Client: My target is a cupin type-2 domain-containing protein from Actinomycetes, possibly just one domain of it: MSGRYTTNLEMEGVSEGINFGAMMVTVPPGGATDGHSHESAEIWVVDRGTGYVELPNRRMTLRPGTPVEIPARTVHTAFADDAEPLVFLSLWWKRVG

The starting binder is an antibody Fv: VH: EVQLQESGPSLVKPSQTLSLTCSVTGDSVTSTRWSWIRKFPGNKLEYMGYIDTSGGTFYHPSLKSRISITRDTSKNQYYLQLNSVTTEDTATYYCARQSLSYWGQGTSVTVSS VL: DIVLTQSPATLSVTPGDSVSLSCRASQSVDDLLHWYQQKSHESPRLLIKYADARLSGIPSRFSGSGSGTDFTLSINSVETEDFGMYFCQQDKTRLLTFGGGTKLEIK

This is the structural model for those sequences.
């Protein structure tokens, strides 16, 4: 079973031609998301837990206090460490029009 | 709690195929990446590859021509197949969860004529 | 391949000594460097993730430091149960690699 839950934070809007929003993502301990990409770019801010995100050419550690950027149209997969869930806020945006 | 256990033959003849099974309890073989690692005589560890959440695989470049990692989700098992073995494949084989904090006990495989 | 070079190959000590084990990477692995202990006939045991984050249940005498290419595992006041092999491992890339190990043995 995929190891991910997403909770929308009921925030979405458009400003200056940019559609944006936020969601909270939980990856169960030791779990991983499916690899995927999308038009929106994201900044992830870790709330609790640790892990890493894998991009085609690098990995970035996920821990509280160190936000990471996920570029648009970039395949990415998050991995949670075993001790506790990895929980992060995703702030996403994309151009419209 | 997550547990992994390797099973398979302890002796394989050169040129044959080594086949090992990893049985997983306490987690699904589709929840994350699941790996095979081996330890040679002399304490050298080699990462062999993984199978991921969607069934995709990654293999060590030196093994790519003769390795296969597969799974059976109904049995919650994943497998290692290594073709055309030589005495240099003699090692202890481990299965491990993606983070490498959960390992099986290891299974010793000797390749000998 | 990212090569991890561990030194020394063998470290002979008396219980109570404090020791440092070195791991050097052939290119930057950022903080994606992890330390394992392996005793005879056992599976590797993960001690430290991300260079310096000790796992739950690991004694505080173990600590890690470093980033980029140079990493150290320190053991303050070695205890008899600490003797065995120690490996570093990187997962900066999908091809995970391990160092050659340092054997910690009684003098």
């Amino acid at each position: 079973m995929s190891g991910r839950y997403t909770t929308n934070l009921e925030m979405e809007g458009v400003s200056e031609g940019i559609n944006f929003g936020a969601m909270m993502v939980t990856v169960p301990p030791g779990g991983a998301t499916d690899g995927h990409s999308h038009e929106s770019a994201e900044i992830w801010v870790v709330d609790r837990g640790t892990g890493y995100v894998e991009l085609p050419n690098r990995r970035m550690t996920l821990r509280p206090g160190t936000p990471v950027e996920i570029p648009a149209r970039t395949v990415h997969t998050a991995f949670a460490d075993d001790a506790e869930p990895l929980v992060f806020l995703s702030l996403w945006w994309k151009r419209v029009g | 709690e997550v547990q992994l256990q390797e099973s398979g033959p302890s002796l394989v003849k050169p040129s044959q195929t080594l086949s090992l099974t990893c049985s997983v309890t306490g987690d699904s073989v589709t929840s994350t990446r699941w790996s095979w690692i081996r330890k040679f005589p002399g304490n050298k560890l080699e990462y062999m590859g993984y199978i991921d959440t969607s069934g995709g695989t990654f293999y060590h470049p030196s093994l790519k021509s003769r390795i296969s990692i597969t799974r059976d989700t109904s049995k919650n098992q994943y497998y290692l197949q290594l073709n055309s073995v030589t005495t240099e494949d003699t090692a202890t084989y481990y299965c491990a969860r993606q983070s490498l904090s959960y390992w099986g006990q290891g299974t010793s495989v000797t390749v000998s004529s | 391949d990212i090569v991890l070079t561990q030194s020394p190959a063998t470290l002979s000590v008396t219980p109570g000594d404090s020791v440092s084990l070195s791991c050097r990477a052939s290119q930057s692995v950022d903080d994606l460097l992890h330390w394992y202990q392996q005793k005879s006939h056992e599976s590797p045991r993960l001690l430290i993730k991300y260079a310096d984050a000790r796992l739950s249940g690991i004694p505080s005498r173990f600590s890690g430091s470093g980033s980029g290419t140079d990493f150290t595992l320190s053991i303050n006041s070695v205890e008899t149960e600490d003797f065995g092999m120690y490996f570093c491992q990187q997962d900066k890339t999908r091809l995970l690699t391990f160092g050659g190990g340092t054997k910690l043995e009684i003098k």

Where does it sit?

Consultant: On strands carrying Tyr52, Glu54, Arg58, Arg59, Thr61 and Phe79, and on loops including Pro28 to Ala32, Asp81 and Asp82. All structures and binding effects here are inferred by computation, not measured. Binder residues are marked HC (heavy chain) or LC (light chain), and unmarked residues are the target's. Numbering is sequential along each chain.

Client: What do HC S31I and R33T, in CDR-H1, do together?

Consultant: Predicted affinity hardly moves, so the start remains the baseline. HC Ile31 keeps the serine's backbone hydrogen bond with Ala32 and also rests on Gly31. HC Thr33 still touches Phe79, shedding both the arginine's salt bridge with Glu54 and its closeness to the like-charged Arg59. Those effects may offset each other.

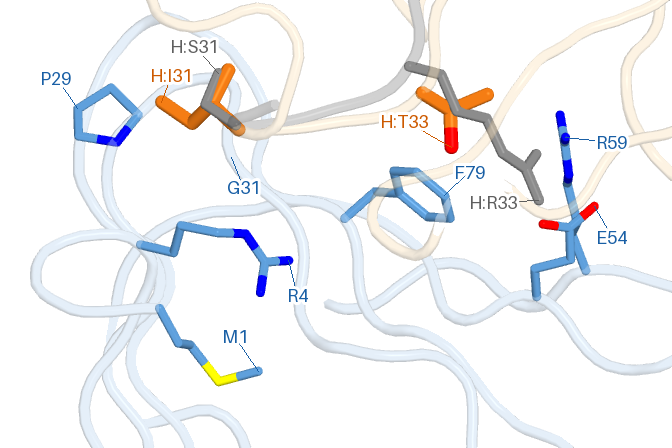
HC S31I and R33T near Gly31, Glu54, Arg59 and Phe79, with old side chains gray, new ones orange and target residues blue. Dashes in these pictures mark polar contacts in a single prediction; the text goes by what most predictions agree on, which may be fewer bonds.

Client: And HC R97Q in CDR-H3 with LC Y50L in CDR-L2?

Consultant: A large predicted loss. HC Arg97 pairs with Asp82 and hydrogen-bonds to the Pro29 and Gly30 backbone, while LC Tyr50 lies against Thr61 and bonds to Asp81. Glutamine lacks the charge and leucine the hydroxyl, so either could be responsible, but the mutant cannot be placed reliably.

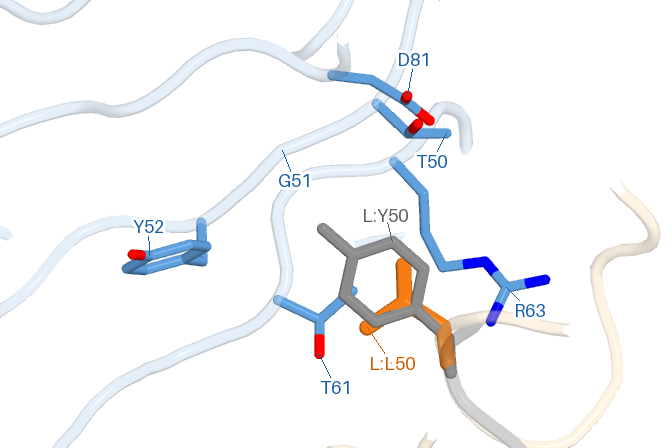
LC Y50L beside Thr61 and Asp81.

Client: What about HC S101D and Y102V, both in CDR-H3?

Consultant: Predicted affinity falls sharply. In the baseline, HC Ser101 hydrogen-bonds to Asp82 and HC Tyr102 leans on it. The new arrangement is uncertain, but a carboxylate beside Asp82 would plausibly repel it, and valine offers less packing surface.

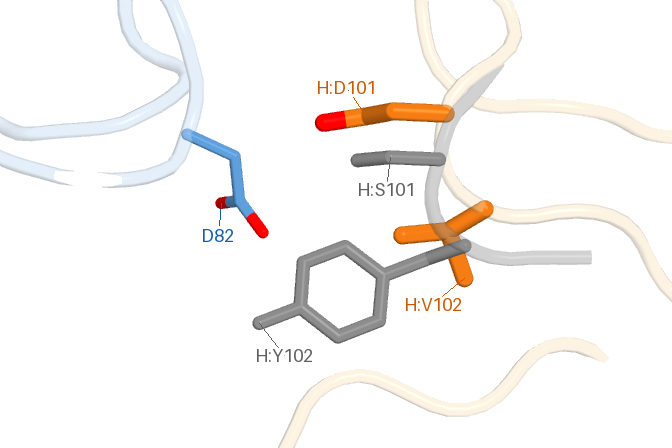
HC S101D and Y102V beside Asp82.

Client: How does HC T32F, in CDR-H1, fare with HC Y102L?

Consultant: The pair is disfavored by the calculation. Phenylalanine cannot reproduce the hydroxyl bond from HC Thr32 to the Gly30 backbone, and leucine replaces the ring lying on Asp82. Without a dependable model of the complex, both remain suspects.

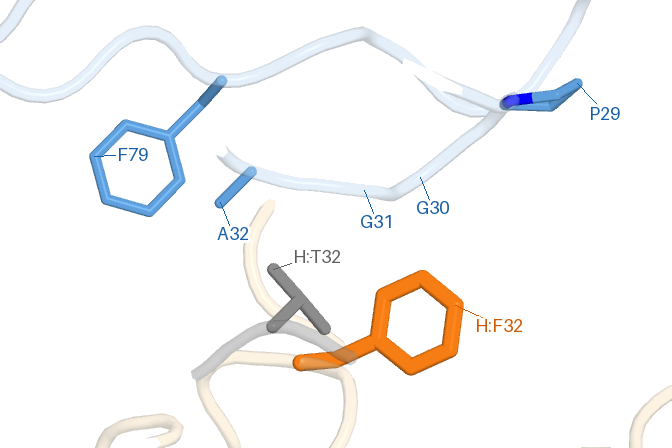
HC T32F near Gly30, Gly31 and Phe79.

Client: Suppose HC S31I comes with HC R33I.

Consultant: That gives a predicted loss. The Glu54 salt bridge cannot form, and the new geometry is unresolved. Yet the design with HC Thr33 also lacks that bridge and holds level, so perhaps this charged neighborhood accepts a small polar group more readily than a larger hydrophobic one.

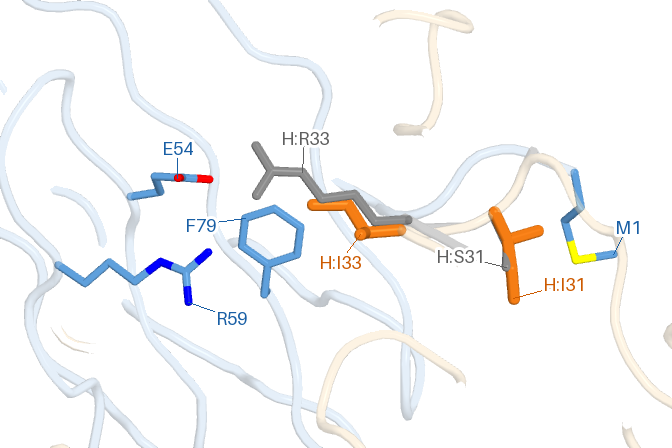
HC S31I and R33I near Glu54, Arg59 and Phe79.

Client: What does LC D91Q do in CDR-L3?

Consultant: It is neutral in the calculation, and not kept. The salt bridge with Arg59 goes, but the backbone bond to it survives. Glutamine touches and hydrogen-bonds to Tyr52, and LC Thr93 adds a backbone bond to Arg59, which may compensate.

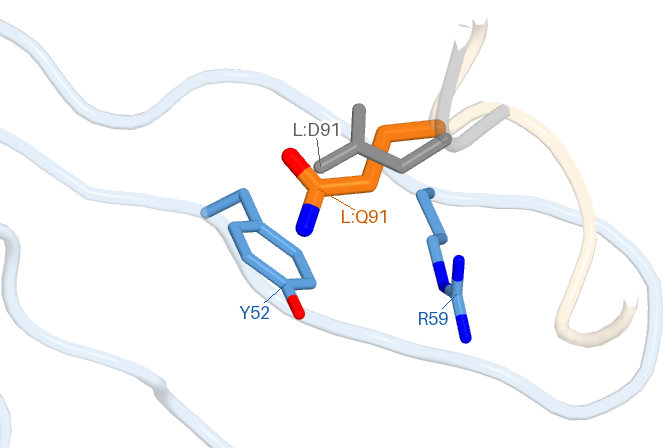
LC D91Q beside Tyr52 and Arg59.

Client: And HC T53I, in CDR-H2, with HC Y102N?

Consultant: Predicted affinity falls. HC Ile53 trades a hydrogen bond to Asp34 for packing against Ala32, and HC Asn102 only grazes Asp82, where the tyrosine sits snugly. HC Ser31 also loses its bond with Ala32. A new salt bridge from LC Arg94 to Glu54 apparently cannot make up the difference.

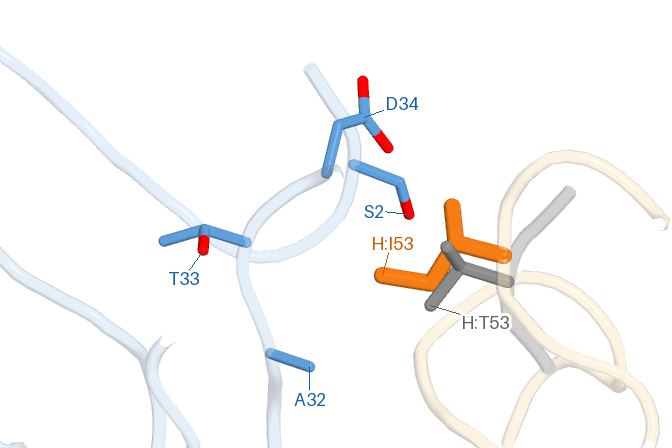
HC T53I near Ala32 and Asp34.

Client: What about the neighboring HC S54N?

Consultant: No real predicted change, so the baseline stands. Asparagine reaches Asp34, whereas serine has no lasting contact. Meanwhile HC Tyr102 slips off Asp82 and LC Tyr50 off Thr61, possibly cancelling any benefit.

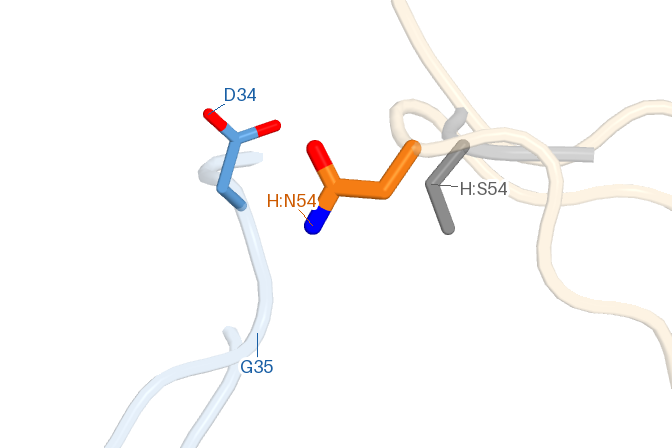
HC S54N beside Asp34 and Gly35.

Client: How about HC S31R with LC A53M, in CDR-L2?

Consultant: Predicted affinity rises, and both enter the baseline. HC Arg31 bonds to the Pro29 backbone in place of the serine's link with Ala32, while HC Arg97 releases its bonds to Pro29 and Gly30. The longer LC Met53 reaches Thr50, which alanine does not, and LC Asp52 gains a salt bridge with Arg63. Neither mutation can take sole credit.

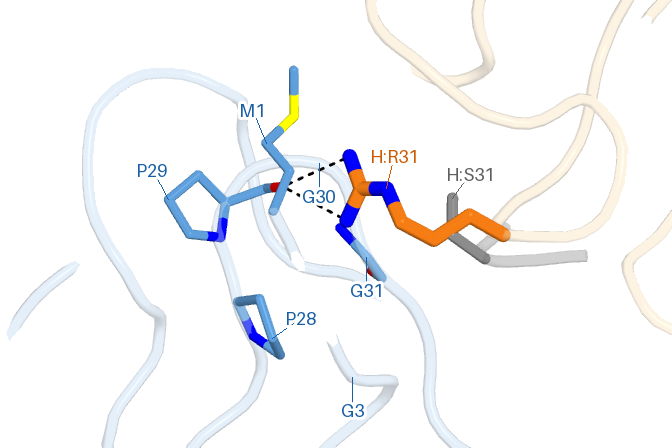
HC S31R near Pro28, Pro29 and Gly30.

Client: From there, what does HC R31E do?

Consultant: The calculation disfavors it. Glutamate touches Ser2 and restores the backbone bond with Ala32, but loses the one to Pro29. Arginine's side chain can donate a hydrogen bond to a backbone carbonyl and glutamate's cannot, which may explain the preference.

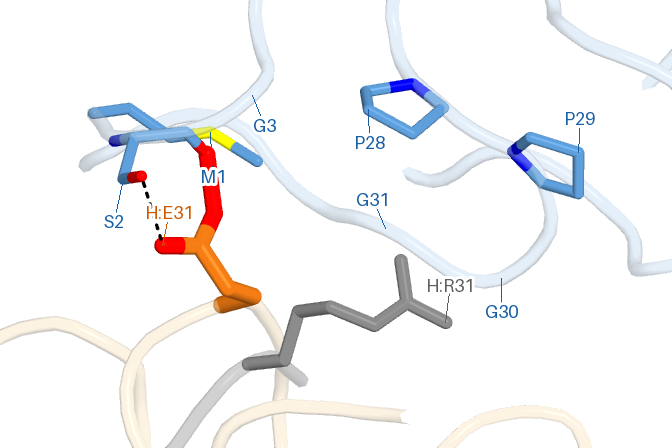
HC R31E near Ser2 and Pro29.

Client: And HC S101N, in CDR-H3?

Consultant: A predicted gain, carried forward into the baseline. Asparagine keeps the serine's hydrogen bond to Asp82 and adds packing against it. A somewhat larger, uncharged donor seems to suit this carboxylate, consistent with the predicted loss for the design containing HC Asp101.

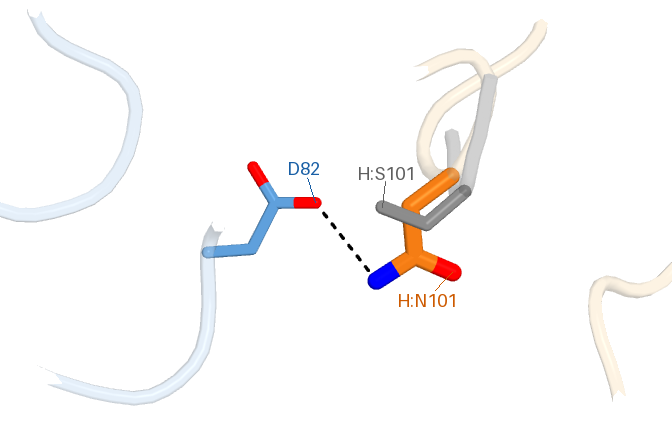
HC S101N beside Asp82.

Client: What happens with HC R31L plus HC Q98E, in CDR-H3?

Consultant: Predicted affinity falls. HC Leu31 lies along Gly30 and Gly31 and bonds with Ala32 through its backbone, but the Pro29 bond disappears, and LC Met53 leaves Thr50. HC Glu98 retains the glutamine's contacts with Tyr52 and Phe79 and adds a salt bridge with Arg59. An extra charge pair is thus no guarantee, though the two mutations cannot be judged separately.

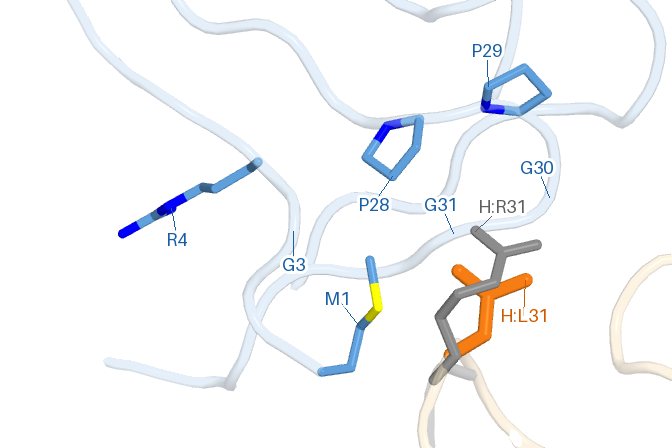
HC R31L near Pro29, Gly30 and Gly31.

Client: What about LC K92Y, in CDR-L3?

Consultant: It is favored by the calculation and joins the baseline. Lysine only brushes Arg58 and Arg59, whereas tyrosine packs against Arg58, hydrogen-bonds to it, and pairs backbone to backbone with Arg59. LC Asp30 also gains a salt bridge with Arg58. Removing a positive charge beside two arginines probably helps too.

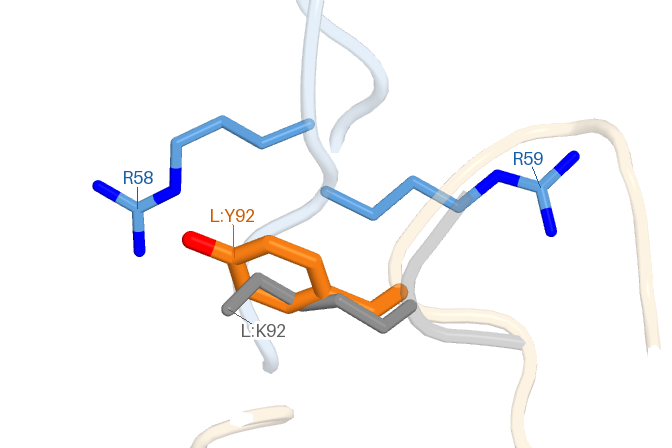
LC K92Y beside Arg58 and Arg59.

Client: Does HC T53S, in CDR-H2, matter?

Consultant: Predicted affinity stays level, and threonine is retained. In this baseline HC Thr53 rests against Arg4, while the smaller serine makes no persistent contact. That packing seems to contribute little.

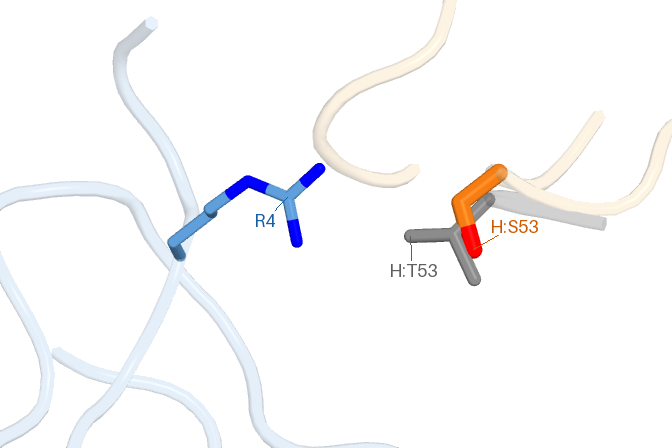
HC T53S near Arg4.

Client: And LC D91Q together with LC R94N, both in CDR-L3?

Consultant: The result is a predicted loss. The salt bridges from LC Asp91 to Arg59 and LC Arg94 to Glu54 both vanish, although LC Gln91 meets Tyr52 and LC Asn94 hydrogen-bonds to Arg59. LC D91Q alone is neutral on the starting baseline, which tentatively points to LC R94N or the combination.

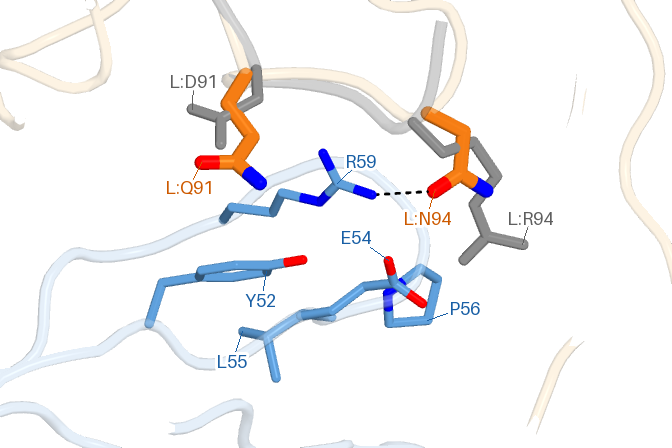
LC D91Q and R94N near Tyr52, Glu54 and Arg59.

Client: How does HC S99T fare in CDR-H3?

Consultant: The calculation is indifferent, so serine stays. Threonine gives up the hydrogen bond to Asp82 and merely skims Ala80, Asp81 and Asp82. Other CDR-H3 residues may hold Asp82 well enough without it.

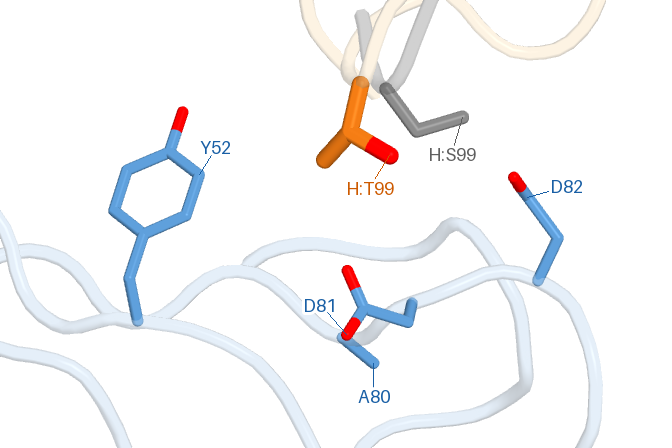
HC S99T near Ala80, Asp81 and Asp82.

Client: What about HC T53E?

Consultant: Predicted affinity is essentially unchanged, as is the baseline. Glutamate loses the threonine's packing against Arg4 and finds no stable partner, despite their opposite charges. A nearby charge does not ensure a salt bridge.

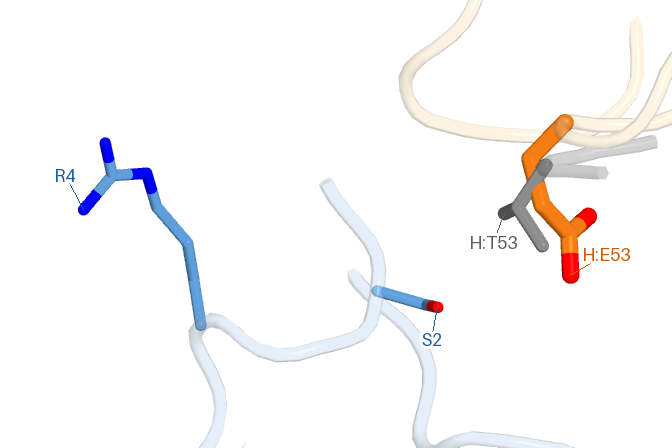
HC T53E near Ser2 and Arg4.

Client: And LC D91Q with LC L95P, also in CDR-L3?

Consultant: This design is disfavored by the calculation. LC Gln91 exchanges the Arg59 salt bridge for a hydrogen bond to Tyr52 and packing against both. Neither leucine nor proline at LC 95 steadily touches the target, but proline may reshape the loop: LC Arg94 now sits close to the like-charged Arg59.

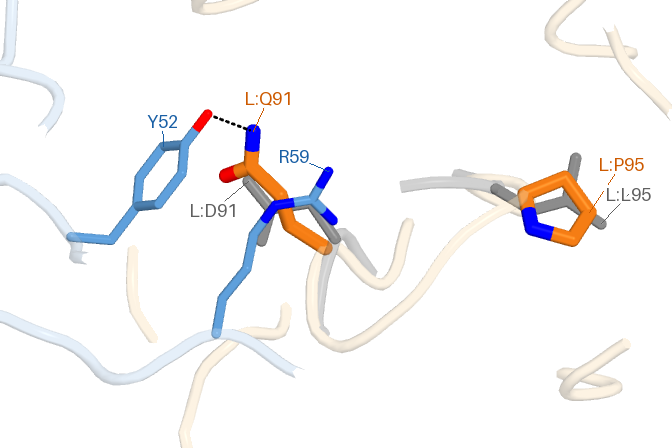
LC D91Q and L95P with Tyr52 and Arg59.

Client: Which design comes out best overall?

Consultant: The one carrying HC S31R and S101N with LC A53M and K92Y. It shows a large predicted gain over the start, and its interface is modelled with confidence. Its sequence is: VH: EVQLQESGPSLVKPSQTLSLTCSVTGDSVTRTRWSWIRKFPGNKLEYMGYIDTSGGTFYHPSLKSRISITRDTSKNQYYLQLNSVTTEDTATYYCARQSLNYWGQGTSVTVSS VL: DIVLTQSPATLSVTPGDSVSLSCRASQSVDDLLHWYQQKSHESPRLLIKYADMRLSGIPSRFSGSGSGTDFTLSINSVETEDFGMYFCQQDYTRLLTFGGGTKLEIK

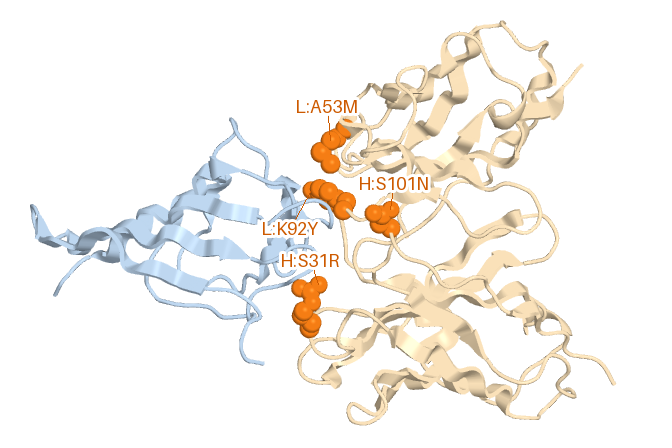
The whole final complex, with the target pale blue, the binder pale orange and side chains that differ from the start as orange spheres.

Client: So what does this target want from a binder?

Consultant: The predictions favor positive charges and hydrogen-bond donors around Asp81 and Asp82, supplied by LC Lys49, LC Tyr50, HC Arg97 and HC Asn101, with the HC Tyr102 ring alongside. At Arg58 and Arg59 they favor tyrosine over lysine at LC 92, supported by the acidic LC Asp30 and LC Asp91, while LC Arg94 pairs with Glu54. The Pro29 and Gly30 backbone appears to suit donors, HC Arg31 and HC Thr32, and LC Met53 adds packing at Thr50.

They argue against glutamate at HC 31 and probably isoleucine at HC 33. Paired mutations also suggest avoiding an acid at HC 101, bulk at HC 32, proline at LC 95, and removal of the tyrosines at the acidic loop or both CDR-L3 salt bridges. Polar substitutions at HC 53, 54 and 99 leave predicted affinity about where it is.